# Shaping a nanobody against an excisionase family protein

The target was an excisionase family DNA binding protein from Serinibacter salmoneus, possibly a single domain of it.

Target sequence: MIMSAVPHETALLSEPPTPALPVLLTYTQVADYLGVHTRTVTRLVASGELTAVCLSGGTRRITESAVVEMLERAEVAR

Starting nanobody: QVQLQESGGGLVQAGGSLRLSCAASGRTSSTYTMGWFRQAPGKEREFVAAINWDDGATYDADSVKGRFAISRDNAKNTVYLQMNSLKPEDTAVYYCAALILSIRRSPLTREQYWGQGTQVTVSS

Predicted structure:
Amino acid sequence: MIMSAVPHETALLSEPPTPALPVLLTYTQVADYLGVHTRTVTRLVASGELTAVCLSGGTRRITESAVVEMLERAEVAR
Amino acid sequence: QVQLQESGGGLVQAGGSLRLSCAASGRTSSTYTMGWFRQAPGKEREFVAAINWDDGATYDADSVKGRFAISRDNAKNTVYLQMNSLKPEDTAVYYCAALILSIRRSPLTREQYWGQGTQVTVSS
Repeated sequence: MIMSAVPHETALLSEPPTPALPVLLTYTQVADYLGVHTRTVTRLVASGELTAVCLSGGTRRITESAVVEMLERAEVAR
Repeated sequence: QVQLQESGGGLVQAGGSLRLSCAASGRTSSTYTMGWFRQAPGKEREFVAAINWDDGATYDADSVKGRFAISRDNAKNTVYLQMNSLKPEDTAVYYCAALILSIRRSPLTREQYWGQGTQVTVSS
């Protein structure tokens, strides 16, 4: 059972747990995590493969869940 | 481990202001985000505001937008919540939270820490 901190890979099957601070990553942070250039992240967002959100003031960010979901789709498609 | 110590709560009349502080100690060099939640009696703990450690981007809940401002002092590992135009419905225990995120690990790992809370009471 997920009680306080939620591991992403072990079973977020039904209910979100305790409230969490938002995890919103810059394009650069995502590029660093994936080992790619930032223009690759921009391309993934433009293609819809990676979902970005727009904050107040026009700043764009990528949710942690969007990165995890993209990676999970790539893994399943093998 | 990260320890969080809130201060600055108290009793204030509606329309007034308070400034909350949250000092972080311990292994704070990898703190990713700090912020505030609040919990009124009988209600769920709700997000108020957060600030990203790396670039200072801020996030506000709609209920406090324009009235509260979050800021930080990196040298002191401290975040502040400036609360203006306070209303009785802002009455709650305010909790500081810190999120440590390891971006370089697969999967992403995160640990979130809480302070003990500070009471804010807004009288009409």

The target site comprised a largely nonpolar loop from Pro19 to Thr26, helix residues Gln29, Asp32, Tyr33 and Glu64, loop residue Gly35, and strand residues Leu55, Ser56, Thr59 and Arg61. Numbering is sequential along each chain and follows no antibody scheme.

All structures and binding effects here were computed, not measured. Each step swapped residues in the best nanobody so far, the running best.

## Leu101 to Ala and Leu108 to Phe

I'd call Leu101 to Ala with Leu108 to Phe, both in CDR3, neutral for predicted binding. Neither this variant nor the starting design could be placed reliably on the target, so contacts offered no explanation. The starting design stayed.

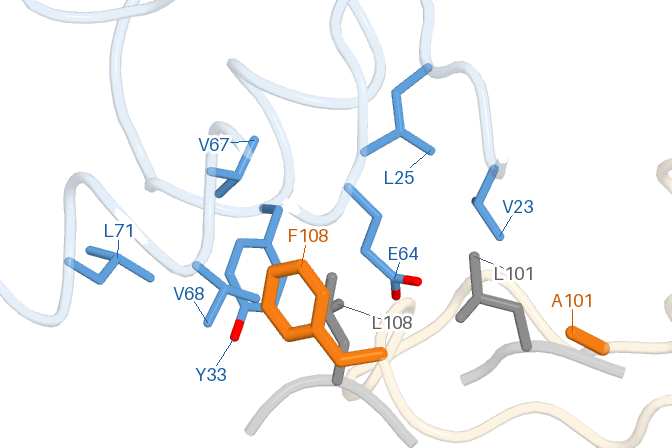
Leu101 to Ala and Leu108 to Phe near target Val23, Leu25, Tyr33 and Glu64, with old side chains gray, new ones orange and target residues blue. Throughout, dashed lines are the polar contacts of just the one model drawn; the text follows the consensus of the predictions, so the two can differ.

## Ile103 to Val and Pro107 to Gly

Relative to the running best, Ile103 to Val and Pro107 to Gly in CDR3 strengthened the predicted interaction, and both were kept. A credible pose emerged, with Val103 against target Gln29 and Tyr33, and Gly107 grazing that tyrosine. Removing a rigid proline may have let the loop settle, though neither swap was tested alone.

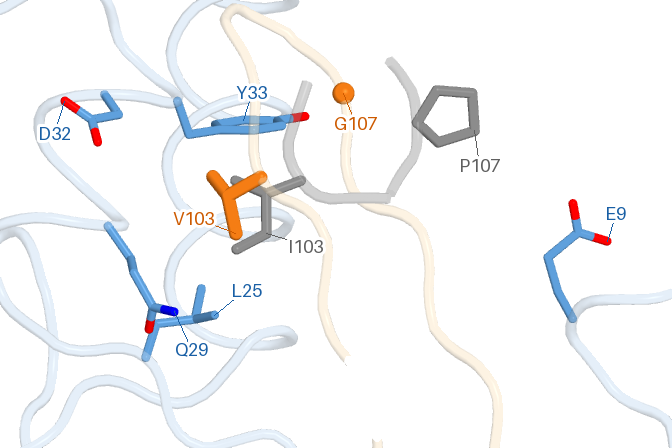
Ile103 to Val and Pro107 to Gly beside target Gln29 and Tyr33.

## Gly35 to Met and Gly107 to Gln

Gly35 to Met in CDR1 with Gly107 to Gln in CDR3 seemed to hurt modelled binding. Met35 pressed on target Leu21 and Pro22, where glycine had only brushed Leu21, while Gln107 still grazed target Tyr33. Contacts with target Pro19, Ala20 and Glu64 were lost, suggesting that added bulk disturbed the fit.

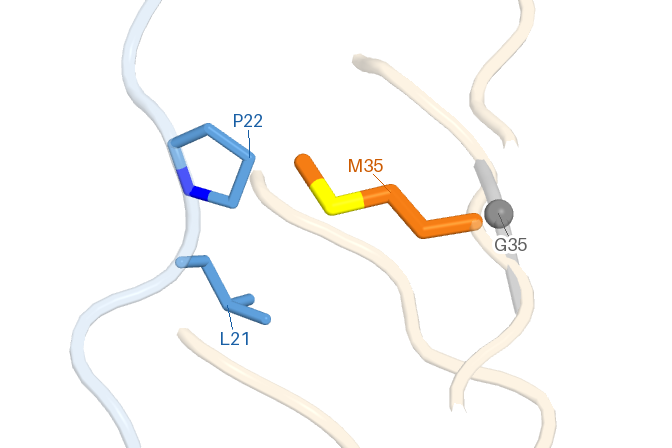
Gly35 to Met near target Leu21 and Pro22, with the old binder overlaid on the new pose.

## Asp54 to Gly and Leu108 to Asn

Asp54 to Gly in CDR2 with Leu108 to Asn in CDR3 was a heavy loser for predicted binding. No reliable pose remained. Asp54 had lacked a steady contact, whereas Leu108 had rested on target Glu64, making the lost leucine the likelier cause.

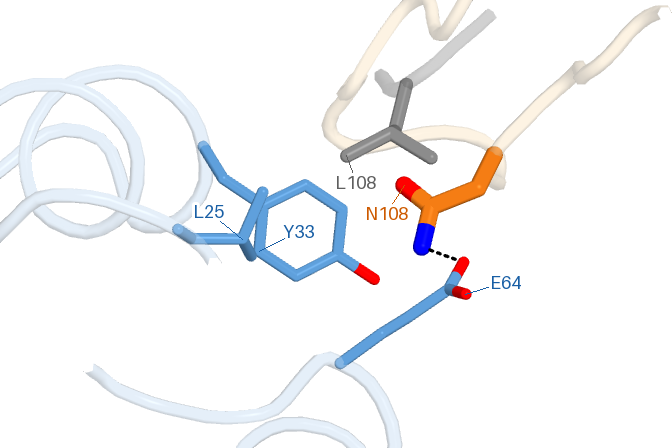
Leu108 to Asn with target Leu25, Tyr33 and Glu64.

## Asn52 to Glu and Ser106 to Gly

Asn52 to Glu in CDR2 and Ser106 to Gly in CDR3 made the computed interaction stronger and were carried forward. Like the asparagine, Glu52 brushed target Arg61, but it also reached target Leu24 and Leu55. Gly106 kept the backbone hydrogen bond to target Tyr33. Binder Asp54 gained a salt bridge to Arg61, so better charge pairing may have contributed.

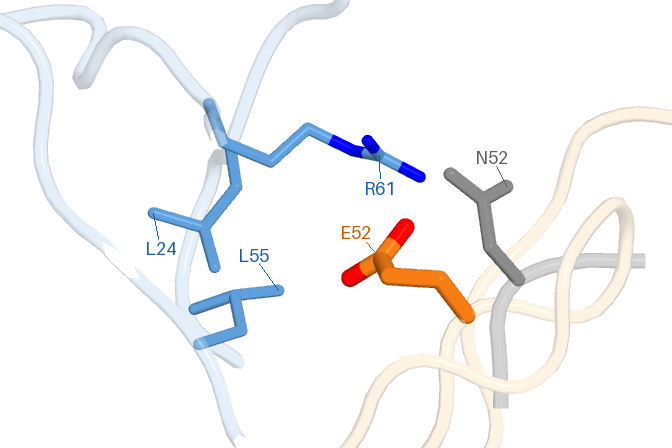
Asn52 to Glu among target Leu24, Leu55 and Arg61.

## Leu101 to Thr and Arg110 to Lys

The CDR3 swaps Leu101 to Thr and Arg110 to Lys seemed not to matter for predicted binding and were not kept. Threonine loosened leucine's contact with target Val23. Of arginine's salt bridges to target Glu9 and Glu64, lysine retained the latter, and it leaned on Val23, perhaps compensating.

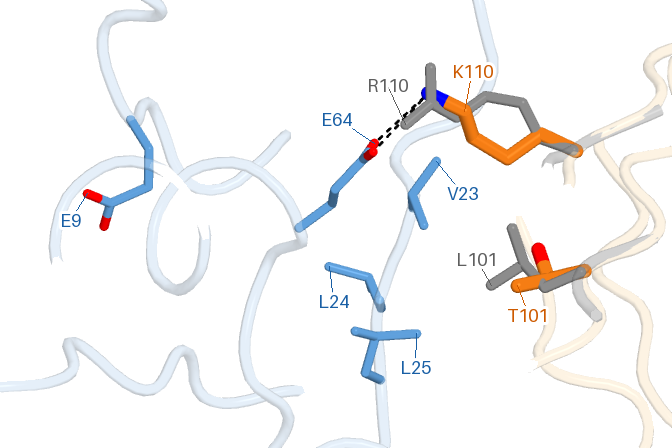
Leu101 to Thr and Arg110 to Lys near target Glu9, Val23 and Glu64.

## Leu99 to Val and Arg110 to Ile

I'd call Leu99 to Val with Arg110 to Ile, both in CDR3, a loser for predicted binding. The shorter Val99 held target Leu21 but no longer reached target Val23. Ile110 met Val23 but could not pair with target Glu9 or Glu64. Either loss could explain the decline.

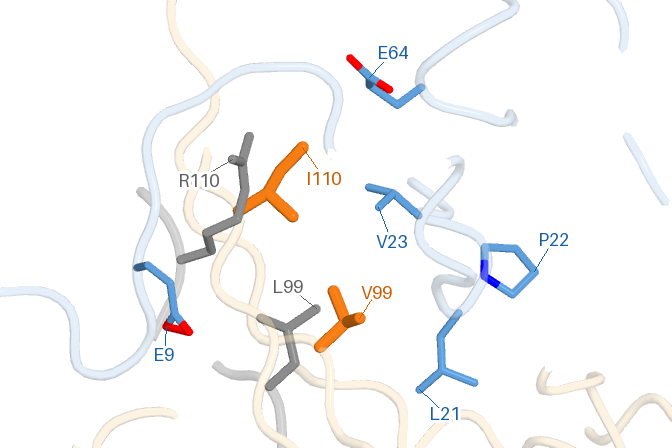
Leu99 to Val and Arg110 to Ile near target Glu9, Leu21, Val23 and Glu64.

## Asp55 to Gln and Gly106 to Val

Relative to the running best, Asp55 to Gln in CDR2 and Gly106 to Val in CDR3 weakened the modelled interaction. Val106 preserved the backbone bond to target Tyr33. Binder positions 54 and 55 both lost salt bridges to target Arg61, and a new one from Glu52 apparently did not make up for them.

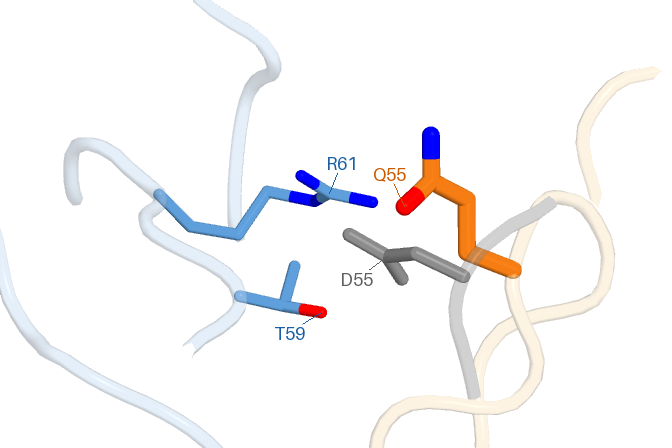
Asp55 to Gln beside target Thr59 and Arg61.

## Thr31 to Ile, Gly107 to Ser and Tyr113 to Arg

Thr31 to Ile in CDR1, with Gly107 to Ser and Tyr113 to Arg in CDR3, seemed to help predicted binding, and all were kept. Position 31 gave up a faint contact with target Gln29, 107 still grazed target Tyr33, and 113 still had no steady partner. The benefit may have been indirect, since binder Tyr32 now lay against Gln29 and hydrogen-bonded to it and to the backbone of target Leu24.

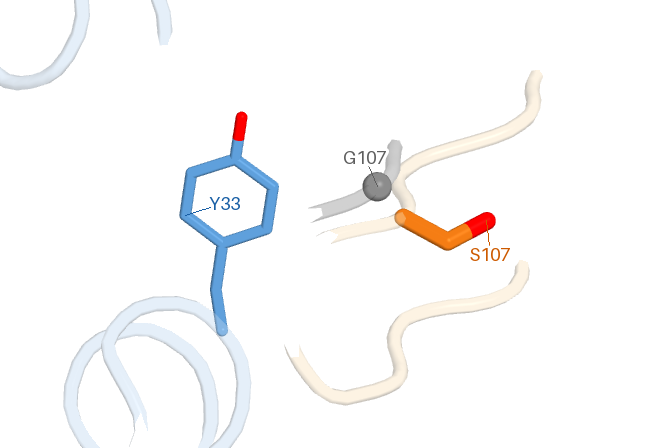
Gly107 to Ser beside target Tyr33.

## Asp55 to Gln and Ala57 to Thr

The CDR2 pair Asp55 to Gln and Ala57 to Thr was a loser for computed binding. Uncharged Gln55 again forfeited the salt bridge to target Arg61, and Thr57 only skimmed target Leu55 and Thr59, where alanine had sat snugly. Binder Thr58 lost backbone hydrogen bonds to target Ser56, suggesting a displaced loop.

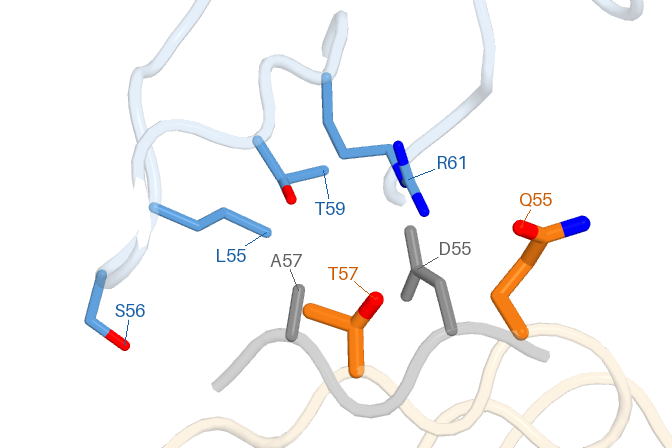
Asp55 to Gln and Ala57 to Thr with target Leu55, Ser56, Thr59 and Arg61.

## Leu99 to Thr and Leu101 to Arg

Leu99 to Thr and Leu101 to Arg in CDR3 made the predicted interaction far weaker. Both leucines had covered target Val23, and Leu99 also target Leu21. The variant had no dependable pose, probably because polar and charged groups suited this nonpolar patch poorly.

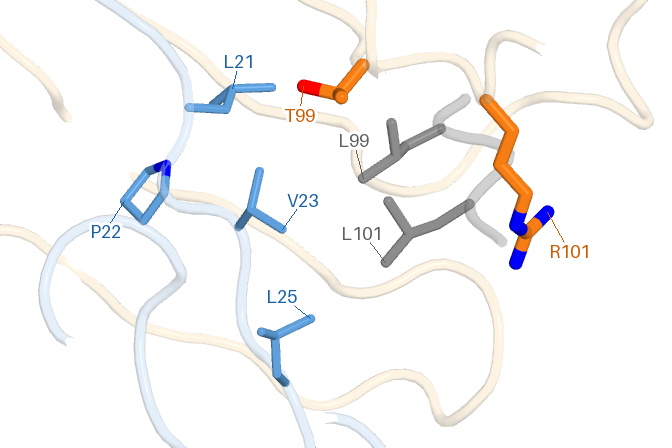
Leu99 to Thr and Leu101 to Arg near target Leu21 and Val23.

## Tyr59 to Arg and Ala97 to Arg

Tyr59 to Arg in CDR2 with Ala97 to Arg in CDR3 seemed to hurt modelled binding badly. Tyr59 had lain on target Pro22 and Leu55, and Ala97 on target Leu21. The pose became uncertain, plausibly because burying charge against such residues is costly.

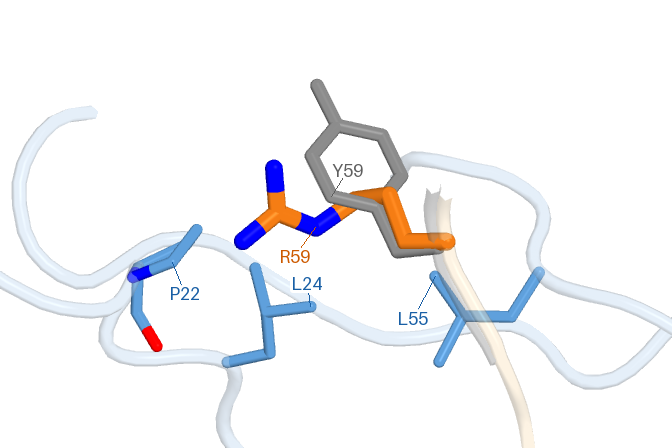
Tyr59 to Arg near target Pro22, Leu24 and Leu55, with the variant overlaid on the earlier pose.

## Thr33 to Lys and Gly106 to Ser

I'd call Thr33 to Lys in CDR1 with Gly106 to Ser in CDR3 a heavy loser for predicted binding. Lys33 stayed on target Leu21 and added a hydrogen bond to the backbone of target Pro22, while Ser106 kept the bond to target Tyr33. However, binder Thr58 lost its backbone pairing with target Ser56, and Leu99 left target Val23. Accommodating the long lysine may have cost these contacts.

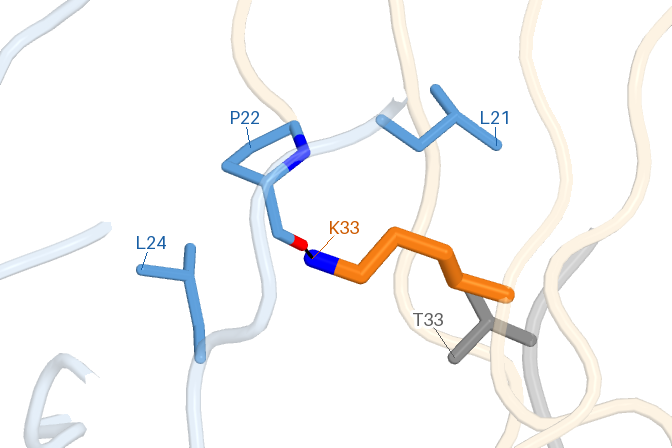
Thr33 to Lys beside target Leu21, Pro22 and Leu24.

## Glu52 to Pro and Leu99 to Glu

Relative to the running best, Glu52 to Pro in CDR2 and Leu99 to Glu in CDR3 greatly weakened the computed interaction. Pro52 sat more firmly on target Arg61 but offered no countercharge. Glu99 lost target Val23 and put a carboxylate beside target Leu21, a likely mismatch.

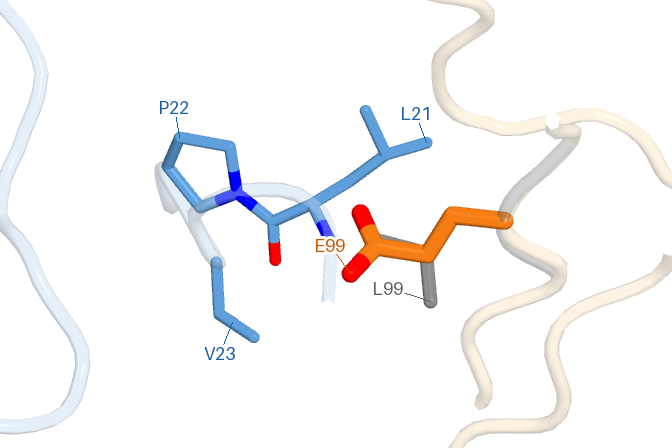
Leu99 to Glu near target Leu21 and Val23, with the old binder overlaid on the new pose.

## Trp53 to Ile and Thr58 to Ser

Trp53 to Ile and Thr58 to Ser in CDR2 seemed to help predicted binding and joined the running best. Position 53 had no steady contact before or after, and Ser58 reproduced threonine's hydrogen bonds to target Ser56. The contacts did not explain the gain.

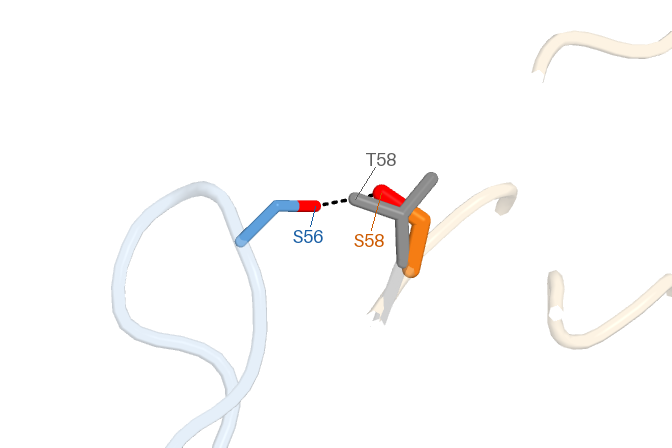
Thr58 to Ser beside target Ser56.

## Leu99 to Met and Gly106 to Leu

Leu99 to Met with Gly106 to Leu, both in CDR3, was a loser for modelled binding. Met99 still covered target Leu21 and Val23, and Leu106 added side-chain contact to its backbone bond with target Tyr33. Binder Tyr59 slipped off target Leu24, but the cause remained unclear.

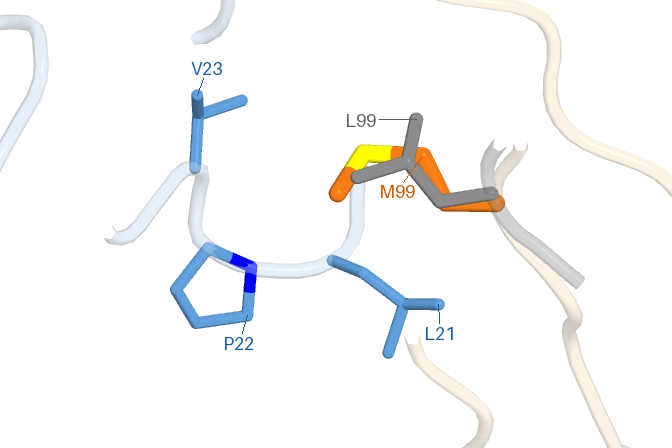
Leu99 to Met with target Leu21, Pro22 and Val23.

## Asp55 to Glu, Ser58 to Leu and Ala97 to Trp

Asp55 to Glu and Ser58 to Leu in CDR2, with Ala97 to Trp in CDR3, made the predicted interaction far weaker. Glu55 kept the salt bridge to target Arg61, but Leu58 lost all hydrogen bonding to target Ser56. Trp97 reached beyond target Leu21 to Pro19. The pose shifted, perhaps to fit the added bulk, and binder Tyr32 parted from target Gln29.

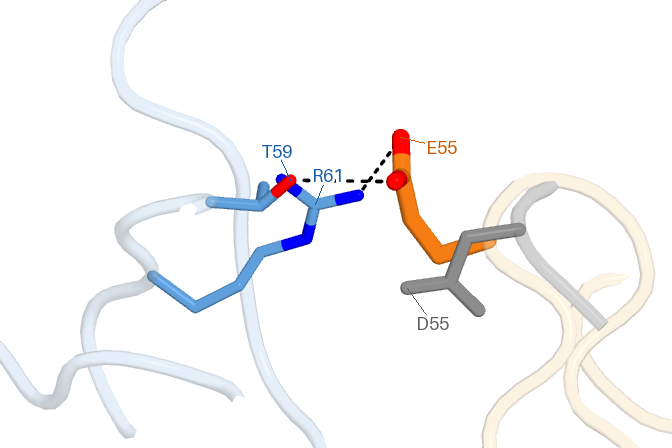
Asp55 to Glu near target Thr59 and Arg61, with the old binder overlaid on the new pose.

## Ala97 to Val and Leu108 to Met

Ala97 to Val and Leu108 to Met in CDR3 seemed to make little difference to computed binding and were not kept. Val97 stayed on target Leu21, although binder Leu99 lost that contact. Met108 matched leucine's contacts with target Leu25, Tyr33 and Glu64. Both positions apparently tolerated modest nonpolar changes.

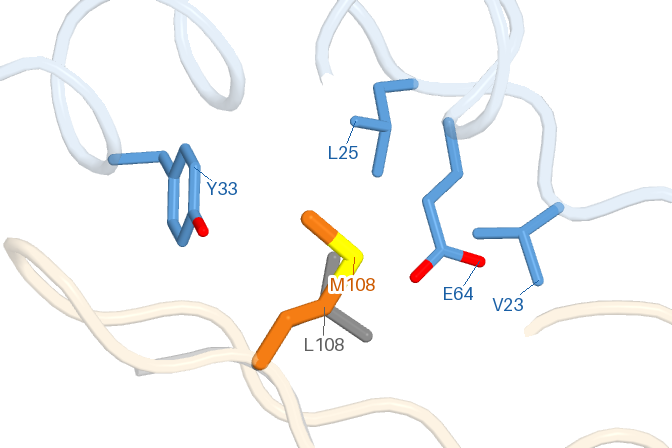
Leu108 to Met among target Leu25, Tyr33 and Glu64.

## The resulting design

The overall best design: QVQLQESGGGLVQAGGSLRLSCAASGRTSSIYTMGWFRQAPGKEREFVAAIEIDDGASYDADSVKGRFAISRDNAKNTVYLQMNSLKPEDTAVYYCAALILSVRRGSLTREQRWGQGTQVTVSS

It carried Thr31 to Ile, Asn52 to Glu, Trp53 to Ile, Thr58 to Ser, Ile103 to Val, Ser106 to Gly, Pro107 to Ser (by way of Gly) and Tyr113 to Arg. Its predicted binding was far better than the starting design's, with moderate confidence in the interface.

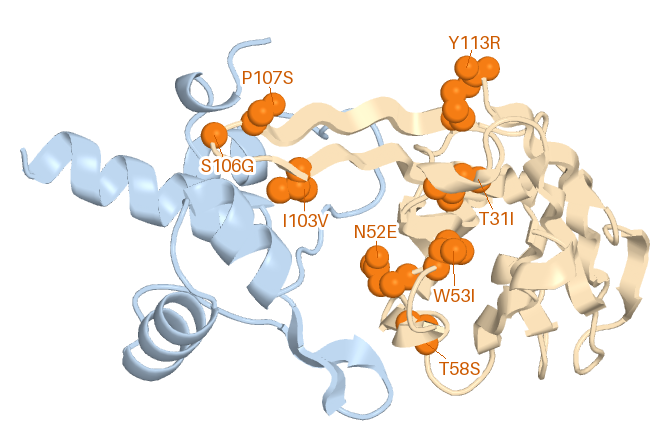
The final complex, with the target pale blue, the binder pale orange and side chains that differ from the start as orange spheres.

## What this target wants from a binder

Because swaps always came in groups, preferences at single positions are inferences. Over target Pro19 to Leu25, the predictions favored largely nonpolar cover from binder Phe37, Tyr59, Leu99, Leu101 and Trp114, with compact residues at 33 and 97. Every variant replacing Leu99 fared worse.

At the target's strands, they favored acidic binder residues at 52 and 55 to pair with target Arg61, alanine at 57, and a small hydroxyl side chain at 58 to hydrogen-bond with target Ser56.

Along the helices, they favored binder Tyr32 and Val103 against target Gln29, and Gly106 bonded to the backbone of target Tyr33. Leucine or methionine suited binder position 108, and arginine or lysine at 110 paired with target Glu64.

The predictions disfavored charge against the nonpolar loop, bulk at binder positions 33, 35, 58 and 97, and loss of the charges at 55 and 110. A new local contact seldom paid off when established ones were lost elsewhere.